# Antibody side chains against a GNAT acetyltransferase

The target was a GNAT family N-acetyltransferase from Bacillales.

Target sequence: MEIKTGENKFYIGNDSGDPDAELHYEPTDSKLINIDHTYVSESLRGQGVGEMLVEKVVDYARQEGVQITASCPFAKKELSNRSEFEDVLATK

Starting antibody Fv, with each chain numbered sequentially: VH: QVQLVQSGAEVKKPGASVKVSCKAFGYTFTRDVIHWVRQAPGQGLEWVGWIDISKDLTNYAQKFQGRVTMTRDTSISTAYMELSRLRSDDTAVYYCARSDHKTNDFAIWGQGTMVTVSS VL: DIQMTQSPSSVSASVGDRVTIACRASESVGAYLNWYQQRPGKAPQLLIYAADYLLSGVPSRFSGSGSGTDFTLTINSLQPEDFATYYCQQYYTSRTTFGGGTKLEIK

Predicted structure:
Amino acid sequence: MEIKTGENKFYIGNDSGDPDAELHYEPTDSKLINIDHTYVSESLRGQGVGEMLVEKVVDYARQEGVQITASCPFAKKELSNRSEFEDVLATK
Amino acid sequence: QVQLVQSGAEVKKPGASVKVSCKAFGYTFTRDVIHWVRQAPGQGLEWVGWIDISKDLTNYAQKFQGRVTMTRDTSISTAYMELSRLRSDDTAVYYCARSDHKTNDFAIWGQGTMVTVSS
Amino acid sequence: DIQMTQSPSSVSASVGDRVTIACRASESVGAYLNWYQQRPGKAPQLLIYAADYLLSGVPSRFSGSGSGTDFTLTINSLQPEDFATYYCQQYYTSRTTFGGGTKLEIK
Repeated sequence: MEIKTGENKFYIGNDSGDPDAELHYEPTDSKLINIDHTYVSESLRGQGVGEMLVEKVVDYARQEGVQITASCPFAKKELSNRSEFEDVLATK
Repeated sequence: QVQLVQSGAEVKKPGASVKVSCKAFGYTFTRDVIHWVRQAPGQGLEWVGWIDISKDLTNYAQKFQGRVTMTRDTSISTAYMELSRLRSDDTAVYYCARSDHKTNDFAIWGQGTMVTVSS
Repeated sequence: DIQMTQSPSSVSASVGDRVTIACRASESVGAYLNWYQQRPGKAPQLLIYAADYLLSGVPSRFSGSGSGTDFTLTINSLQPEDFATYYCQQYYTSRTTFGGGTKLEIK
């Protein structure tokens, strides 16, 4: 399965309909994005897809020179629990 | 207001089938997954299966495989669970619950449908 | 399938007490863990999703913690309406499973 890039999102499946999985973010500052939505359909669960989407947005943040906050519970927990993501986590 | 409303109580004999309905209100029915969960009197919650409404895709708990069928009618925003070859230990309250496509949580449950299997 | 083990199966407590309920998964479920309250004759009501996020409208005396395999639900300063049965649920895999429940009774 392939993670695709959309408008302020990363996703699996069809962009024109309901994707099978997605992570959405909003720019909140010129140097800051907030992850506000993470979804993995029941058919894709148990395969680490949610984790892959978070890794994808971390790579994006590194490439763009931005920091990440998360209001989405899953992304917030995944980002805070993995020390290798500290370089892109927004400090308070 | 978002809610799930289920069909009324059923009394069945062993060997019969039952079909429980779950009608959705106040949201776009096709974007979610409907789970079915049952609870025998005095017992815990037991997952039966789910149906992905847009894909018409199902997954059933192993113990119900071959006896349960989950369907939907998108024109009336209704999901169904049919359980066949009923036994007395199928007596339970059957709930439908919505798995939200944005949060993956089960915040919205139907009121439950009592199915009693007795001779 | 992932087995969810709750402990204790029942607990007797008084109004004002602090109660902790444990839930253990047979393999990691990350943060995909819900907590429900069920009062007699009613559908389960979601209290906590994603292990530690309170659903809007749930009193702040409820809290969740944990990730991976070990999770807890804590109720601080029990109120009369908190005497109910509590369930954990993993939704990490396509085949969700529930814990066996913990009945919280008035002492």

All structures and binding changes here were computed, not measured in a lab.

## The heavy loops and light-chain aromatics

The first step combined heavy His35→Val with light Tyr32→Val, and predicted affinity fell. Heavy His35 had hydrogen-bonded to target Glu42, while light Tyr32 had rested against target Phe74. Valine offers neither a polar group nor a ring, and the variant had no reliable pose. The starting design remained the template, the best design so far and the basis for the next step.

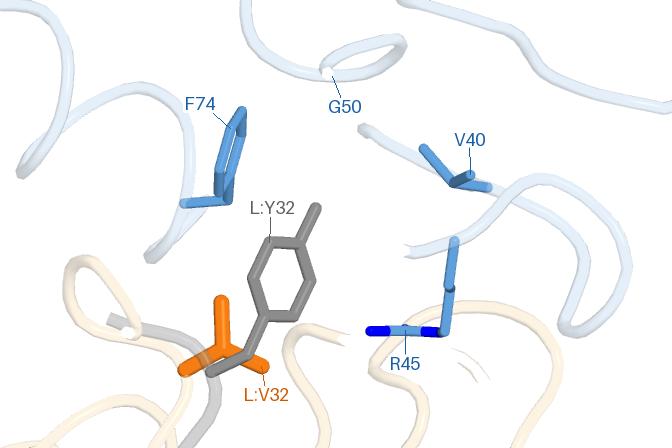
Light Tyr32→Val near target Arg45 and Phe74, with the old side chain gray, the new one orange and target residues blue. Here and below, any dashes link polar atoms that lie close in one sampled model; the text counts only contacts that most of the models share.

With heavy Ser99→Glu and His101→Arg, predicted affinity fell sharply. These CDR-H3 residues had supplied a hydrogen bond to target Glu42 and packing against target Tyr39, respectively. The variant could not be placed with confidence, so repulsion between the two glutamates was only a plausible explanation.

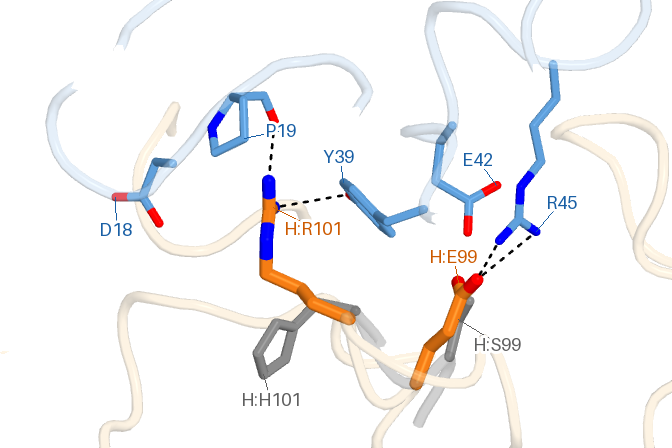
Heavy Ser99→Glu and His101→Arg near target Asp18, Tyr39 and Glu42.

Heavy Ser99→Pro with Lys102→Tyr lowered predicted affinity. Proline lacks the hydroxyl that had bonded to target Glu42, and it restricts the backbone. The lysine had only grazed the target strand from His37 to Tyr39. With the new pose uncertain, neither replacement could be singled out.

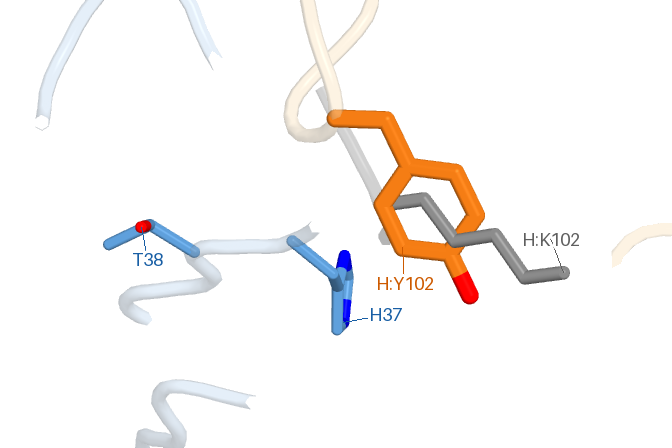
Heavy Lys102→Tyr beside target His37 and Thr38.

Next came heavy Trp50→Gln and Ser99→Lys, and predicted affinity dropped steeply. The tryptophan had covered target Glu42 and Ser43. Lysine might seem a natural partner for that glutamate, but no dependable pose emerged. Its length may have been unsuitable, or the lost ring too costly.

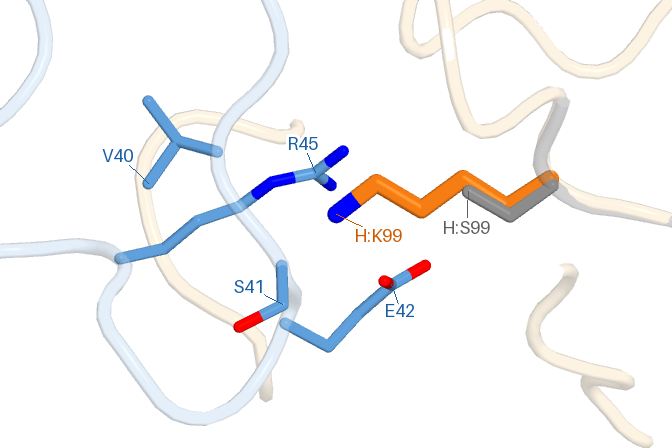
Heavy Ser99→Lys, laid onto the template's pose, near target Glu42 and Arg45.

Pairing heavy Leu57→Ile with light Tyr53→Arg brought a fall in predicted affinity. The leucine had merely brushed target Ser43, whereas the tyrosine had lain against target Pro73. Aromatic rings often pack well on proline, so that loss was the likelier cause, although the new contacts were unresolved.

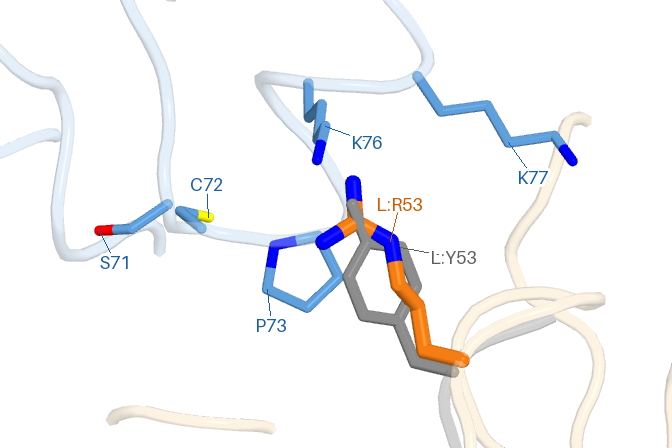
Light Tyr53→Arg, laid onto the template's pose, near target Pro73, Lys76 and Lys77.

After heavy His101→Val and Lys102→Gln, predicted affinity fell a long way. The histidine had leaned on target Tyr39, with the lysine at the fringe of the same strand. A short, branched valine may not have reached the tyrosine, but there was no trustworthy pose to confirm this.

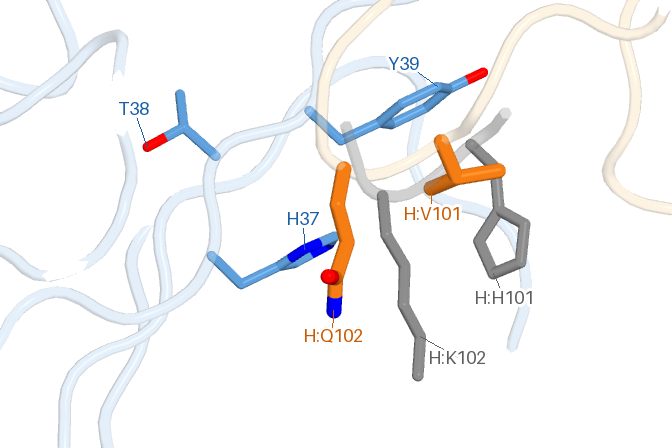
Heavy His101→Val and Lys102→Gln beside target His37, Thr38 and Tyr39.

Heavy Val33→Asn and light Tyr49→Trp left predicted affinity about level. Asparagine exchanged packing against target Glu42 for a hydrogen bond to it, while tryptophan preserved the framework's contact with target Pro73. Each residue kept its partner, which may explain the tolerance. The template stayed unchanged.

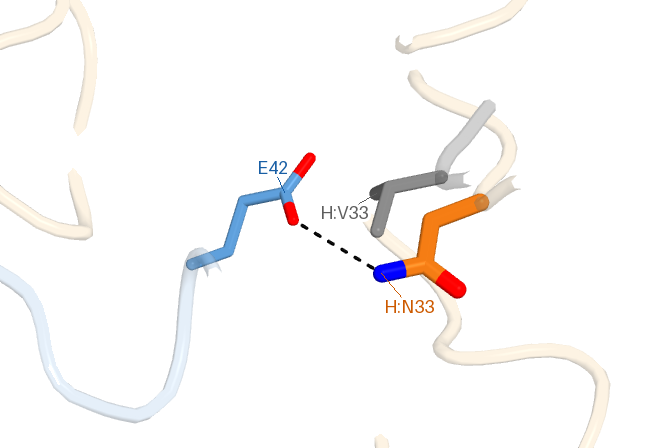
Heavy Val33→Asn beside target Glu42.

With light Tyr53→His and Tyr92→His, predicted affinity held roughly steady. Light His53 still met target Pro73. Light His92 stopped packing against target Gly46 but kept their backbone-to-backbone hydrogen bond, which needs no particular side chain. Light Ala50 and Tyr91 gained contact with target Phe74, perhaps compensating. Neither replacement was kept.

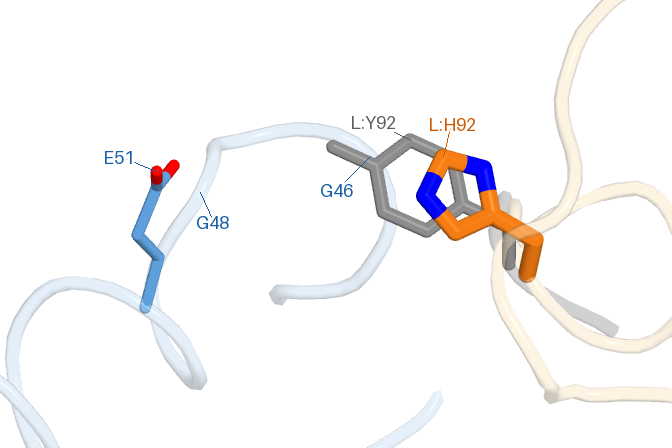
Light Tyr92→His near target Gly46, Gly48 and Glu51.

## CDR-H3 and CDR-H2

Heavy Ser99→Asp and Lys102→Asp sent predicted affinity far down. An acid had again replaced the serine bonded to target Glu42, this time alongside a charge reversal. Repulsion was plausible, though the pose was unreliable. Since acidic, basic and proline replacements had all accompanied falls, the broader inference was that heavy position 99 preferred a small, neutral hydrogen-bond donor.

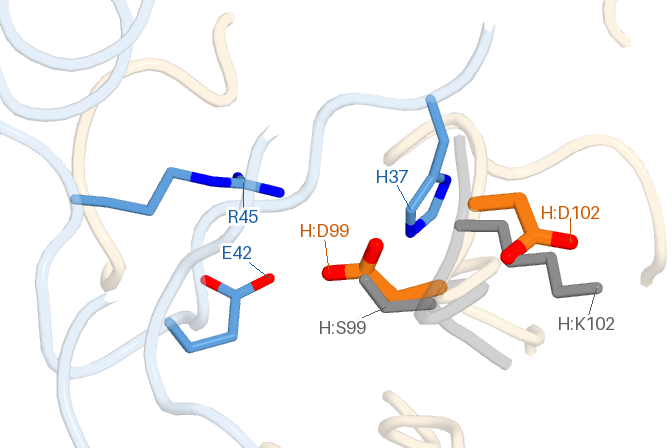
Heavy Ser99→Asp and Lys102→Asp near target His37, Glu42 and Arg45.

In CDR-H2, heavy Ser54→Gly and Leu57→Trp reduced predicted affinity. The serine had no lasting target contact and the leucine only skimmed target Ser43. The variant's placement was uncertain, and the contacts did not explain the fall.

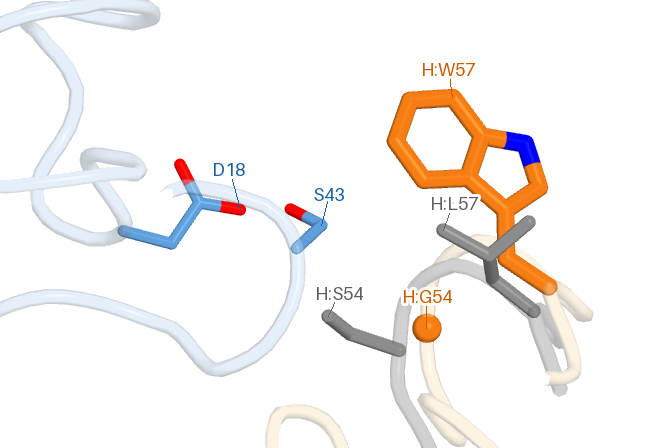
Heavy Ser54→Gly and Leu57→Trp with target Asp18 and Ser43.

Heavy His101→Arg was then paired with Asn104→Gln, and predicted affinity rose. Arginine kept the packing against target Tyr39 and added a hydrogen bond to it. It also formed salt bridges with target Asp18 and Glu22 and bonded to the backbone of target Pro19, so its length and charge appeared to suit this acidic patch.

Glutamine, a carbon longer than asparagine, still bonded to target Arg45 and now reached the backbone of target Thr38 and Val40. Light Tyr91 lost its bond to target Arg45 but gained packing against target Phe74. Both replacements entered the template. The same arginine had accompanied a steep fall alongside heavy Glu99, suggesting that the glutamate had been the liability.

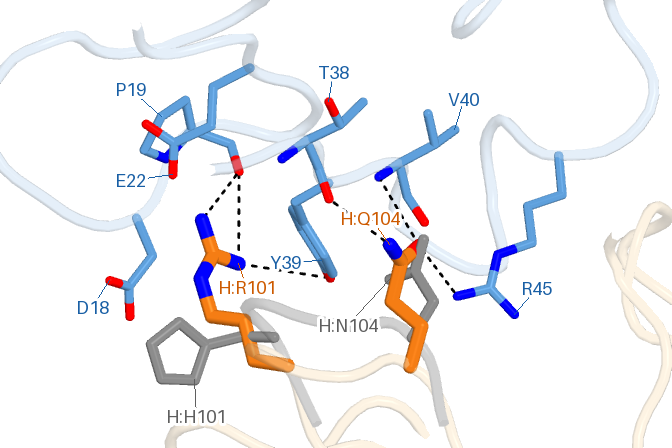
Heavy His101→Arg and Asn104→Gln with target Asp18, Glu22, Tyr39, Val40 and Arg45.

## CDR-L1 and the base of CDR-H3

Light Gly30→Lys and Ala31→Phe raised predicted affinity above that of the new template. Where glycine had made no steady contact, lysine formed salt bridges with target Glu51 and Glu78. Alanine had touched only target Lys77, whereas phenylalanine spread across Phe74, Lys77 and Glu78 on the target helix. These gains apparently outweighed lost hydrogen bonds from light Tyr92 to target Glu51 and from light Ser94 to the backbone of target Glu42. Both replacements were carried forward.

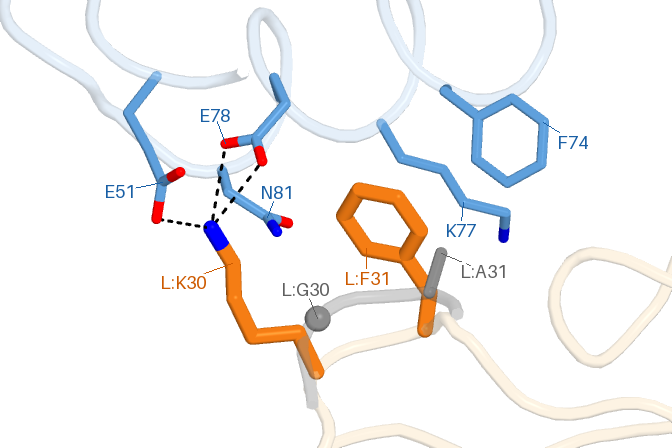
Light Gly30→Lys and Ala31→Phe with target Glu51, Phe74, Lys77 and Glu78.

With heavy Phe106→Leu and Ala107→Leu, predicted affinity rose, and the pair joined the template. Neither position held a steady target contact before or after, so any effect was presumably indirect. Heavy Gln104 and light Tyr49 gained packing against target Phe74, while the glutamine gave up its bond to target Arg45. The loop may have settled differently.

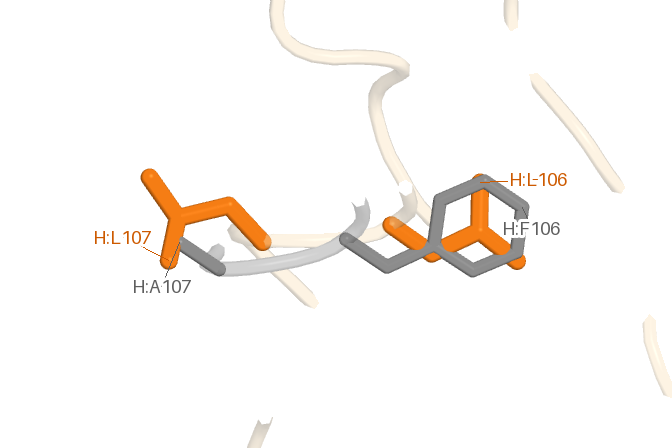
Heavy Phe106→Leu and Ala107→Leu, with no target residue close enough to draw.

## Around target Asp18, Glu42 and Phe74

Heavy Arg31→His with light Ala50→Arg cut predicted affinity sharply. Histidine still touched target Asp18 but lost the salt bridge and backbone hydrogen bond. The new light-chain arginine spread from target Phe74 onto Pro73 and Lys77, bringing like charges together. Heavy Gln104 lost target Phe74, and light Phe31 and Tyr32 lost target Glu78, possibly through crowding.

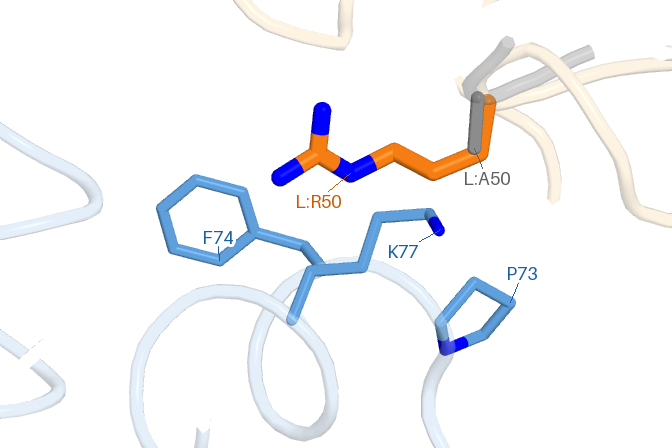
Light Ala50→Arg against target Pro73, Phe74 and Lys77.

Following heavy Val33→Ile and light Tyr49→Phe, predicted affinity declined. Isoleucine still met target Glu42, and phenylalanine still covered target Pro73 and Phe74. Heavy Lys55 lost a hydrogen bond to target Ser43, but otherwise the contacts offered little explanation.

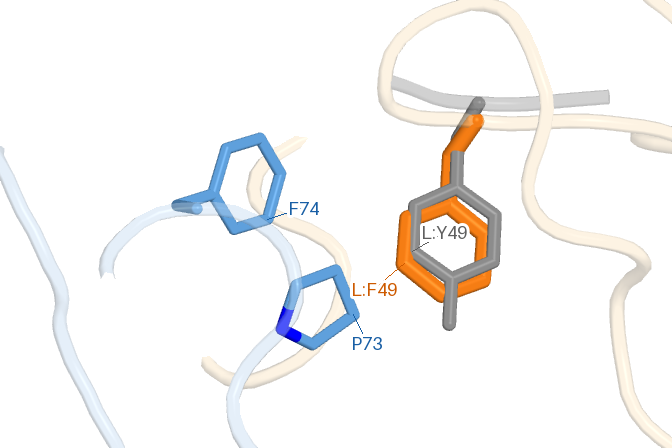
Light Tyr49→Phe beside target Pro73 and Phe74.

Heavy Arg101→His and light Tyr91→Arg produced a large fall in predicted affinity. The step removed both the arginine that had reached target Asp18, Pro19 and Tyr39 and a ring lying against target Phe74. Either loss could have mattered, and no convincing pose remained.

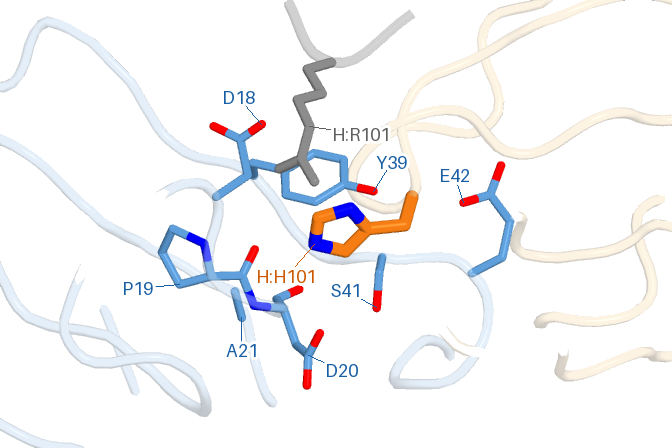
Heavy Arg101→His, laid onto the template's pose, near target Asp18, Pro19 and Tyr39.

When heavy Val33→Lys was combined with Trp50→Gln, predicted affinity plunged. Lysine replaced valine's packing with a salt bridge to target Glu42, but glutamine kept none of tryptophan's contacts. The pose shifted, separating heavy His35 from target Glu42 and costing heavy Arg31 its packing against target Asp18. Both variants carrying heavy Gln50 fared much worse, suggesting that the ring helped seat the antibody.

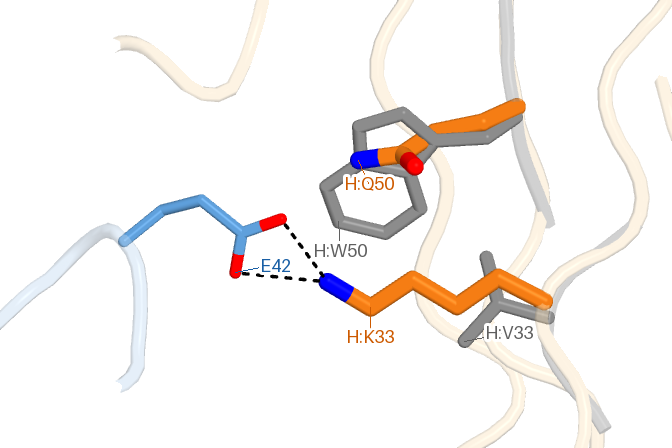
Heavy Val33→Lys and Trp50→Gln near target Glu42, with the template laid onto the new pose.

Heavy Lys55→Arg and light Tyr32→Ile lowered predicted affinity. Arginine kept the salt bridge to target Asp20, gave up target Ser43 and engaged target Asp18 and Pro19. Heavy Arg101 lost those same partners, as though the arginines competed. Isoleucine still touched target Phe74 but could not reproduce tyrosine's hydrogen bond to target Glu78.

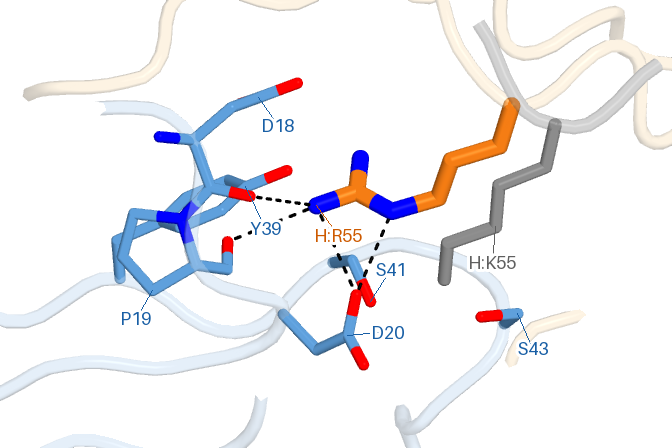
Heavy Lys55→Arg near target Asp18, Pro19, Asp20 and Ser43.

## The whole interface

The best design carried heavy His101→Arg, Asn104→Gln, Phe106→Leu and Ala107→Leu, plus light Gly30→Lys and Ala31→Phe. Its interface was confidently modelled, and its predicted affinity stood far above that of the start.

Final sequence: VH: QVQLVQSGAEVKKPGASVKVSCKAFGYTFTRDVIHWVRQAPGQGLEWVGWIDISKDLTNYAQKFQGRVTMTRDTSISTAYMELSRLRSDDTAVYYCARSDRKTQDLLIWGQGTMVTVSS VL: DIQMTQSPSSVSASVGDRVTIACRASESVKFYLNWYQQRPGKAPQLLIYAADYLLSGVPSRFSGSGSGTDFTLTINSLQPEDFATYYCQQYYTSRTTFGGGTKLEIK

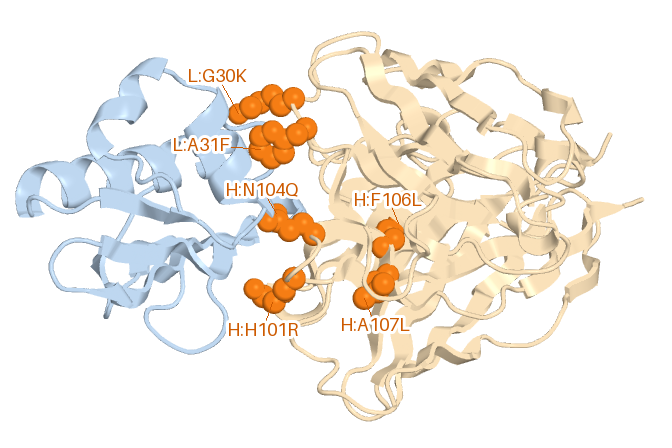
The final complex, with the target pale blue, the binder pale orange and side chains that differ from the start as orange spheres.

Because replacements came in pairs, preferences at single positions remained inferences. Around target Glu42, the predictions favored hydrogen-bond donors at heavy His35 and Ser99, with a broad ring at heavy Trp50. The target's Asp18 and Asp20 patch suited the long, positive heavy Arg31, Lys55 and Arg101, while heavy Gln104 reached the neighboring strand's backbone. Leucines at heavy 106 and 107 seemed to help indirectly.

On the target helix from Pro73 to Glu78, the predictions favored aromatic rings at light 31, 32, 49, 53 and 91, with a small residue at light 50. Light Lys30 and Asp52 supplied complementary charges. The predictions disfavored charge or proline at heavy 99, stripping rings from the interface, and adding salt bridges at the expense of existing contacts.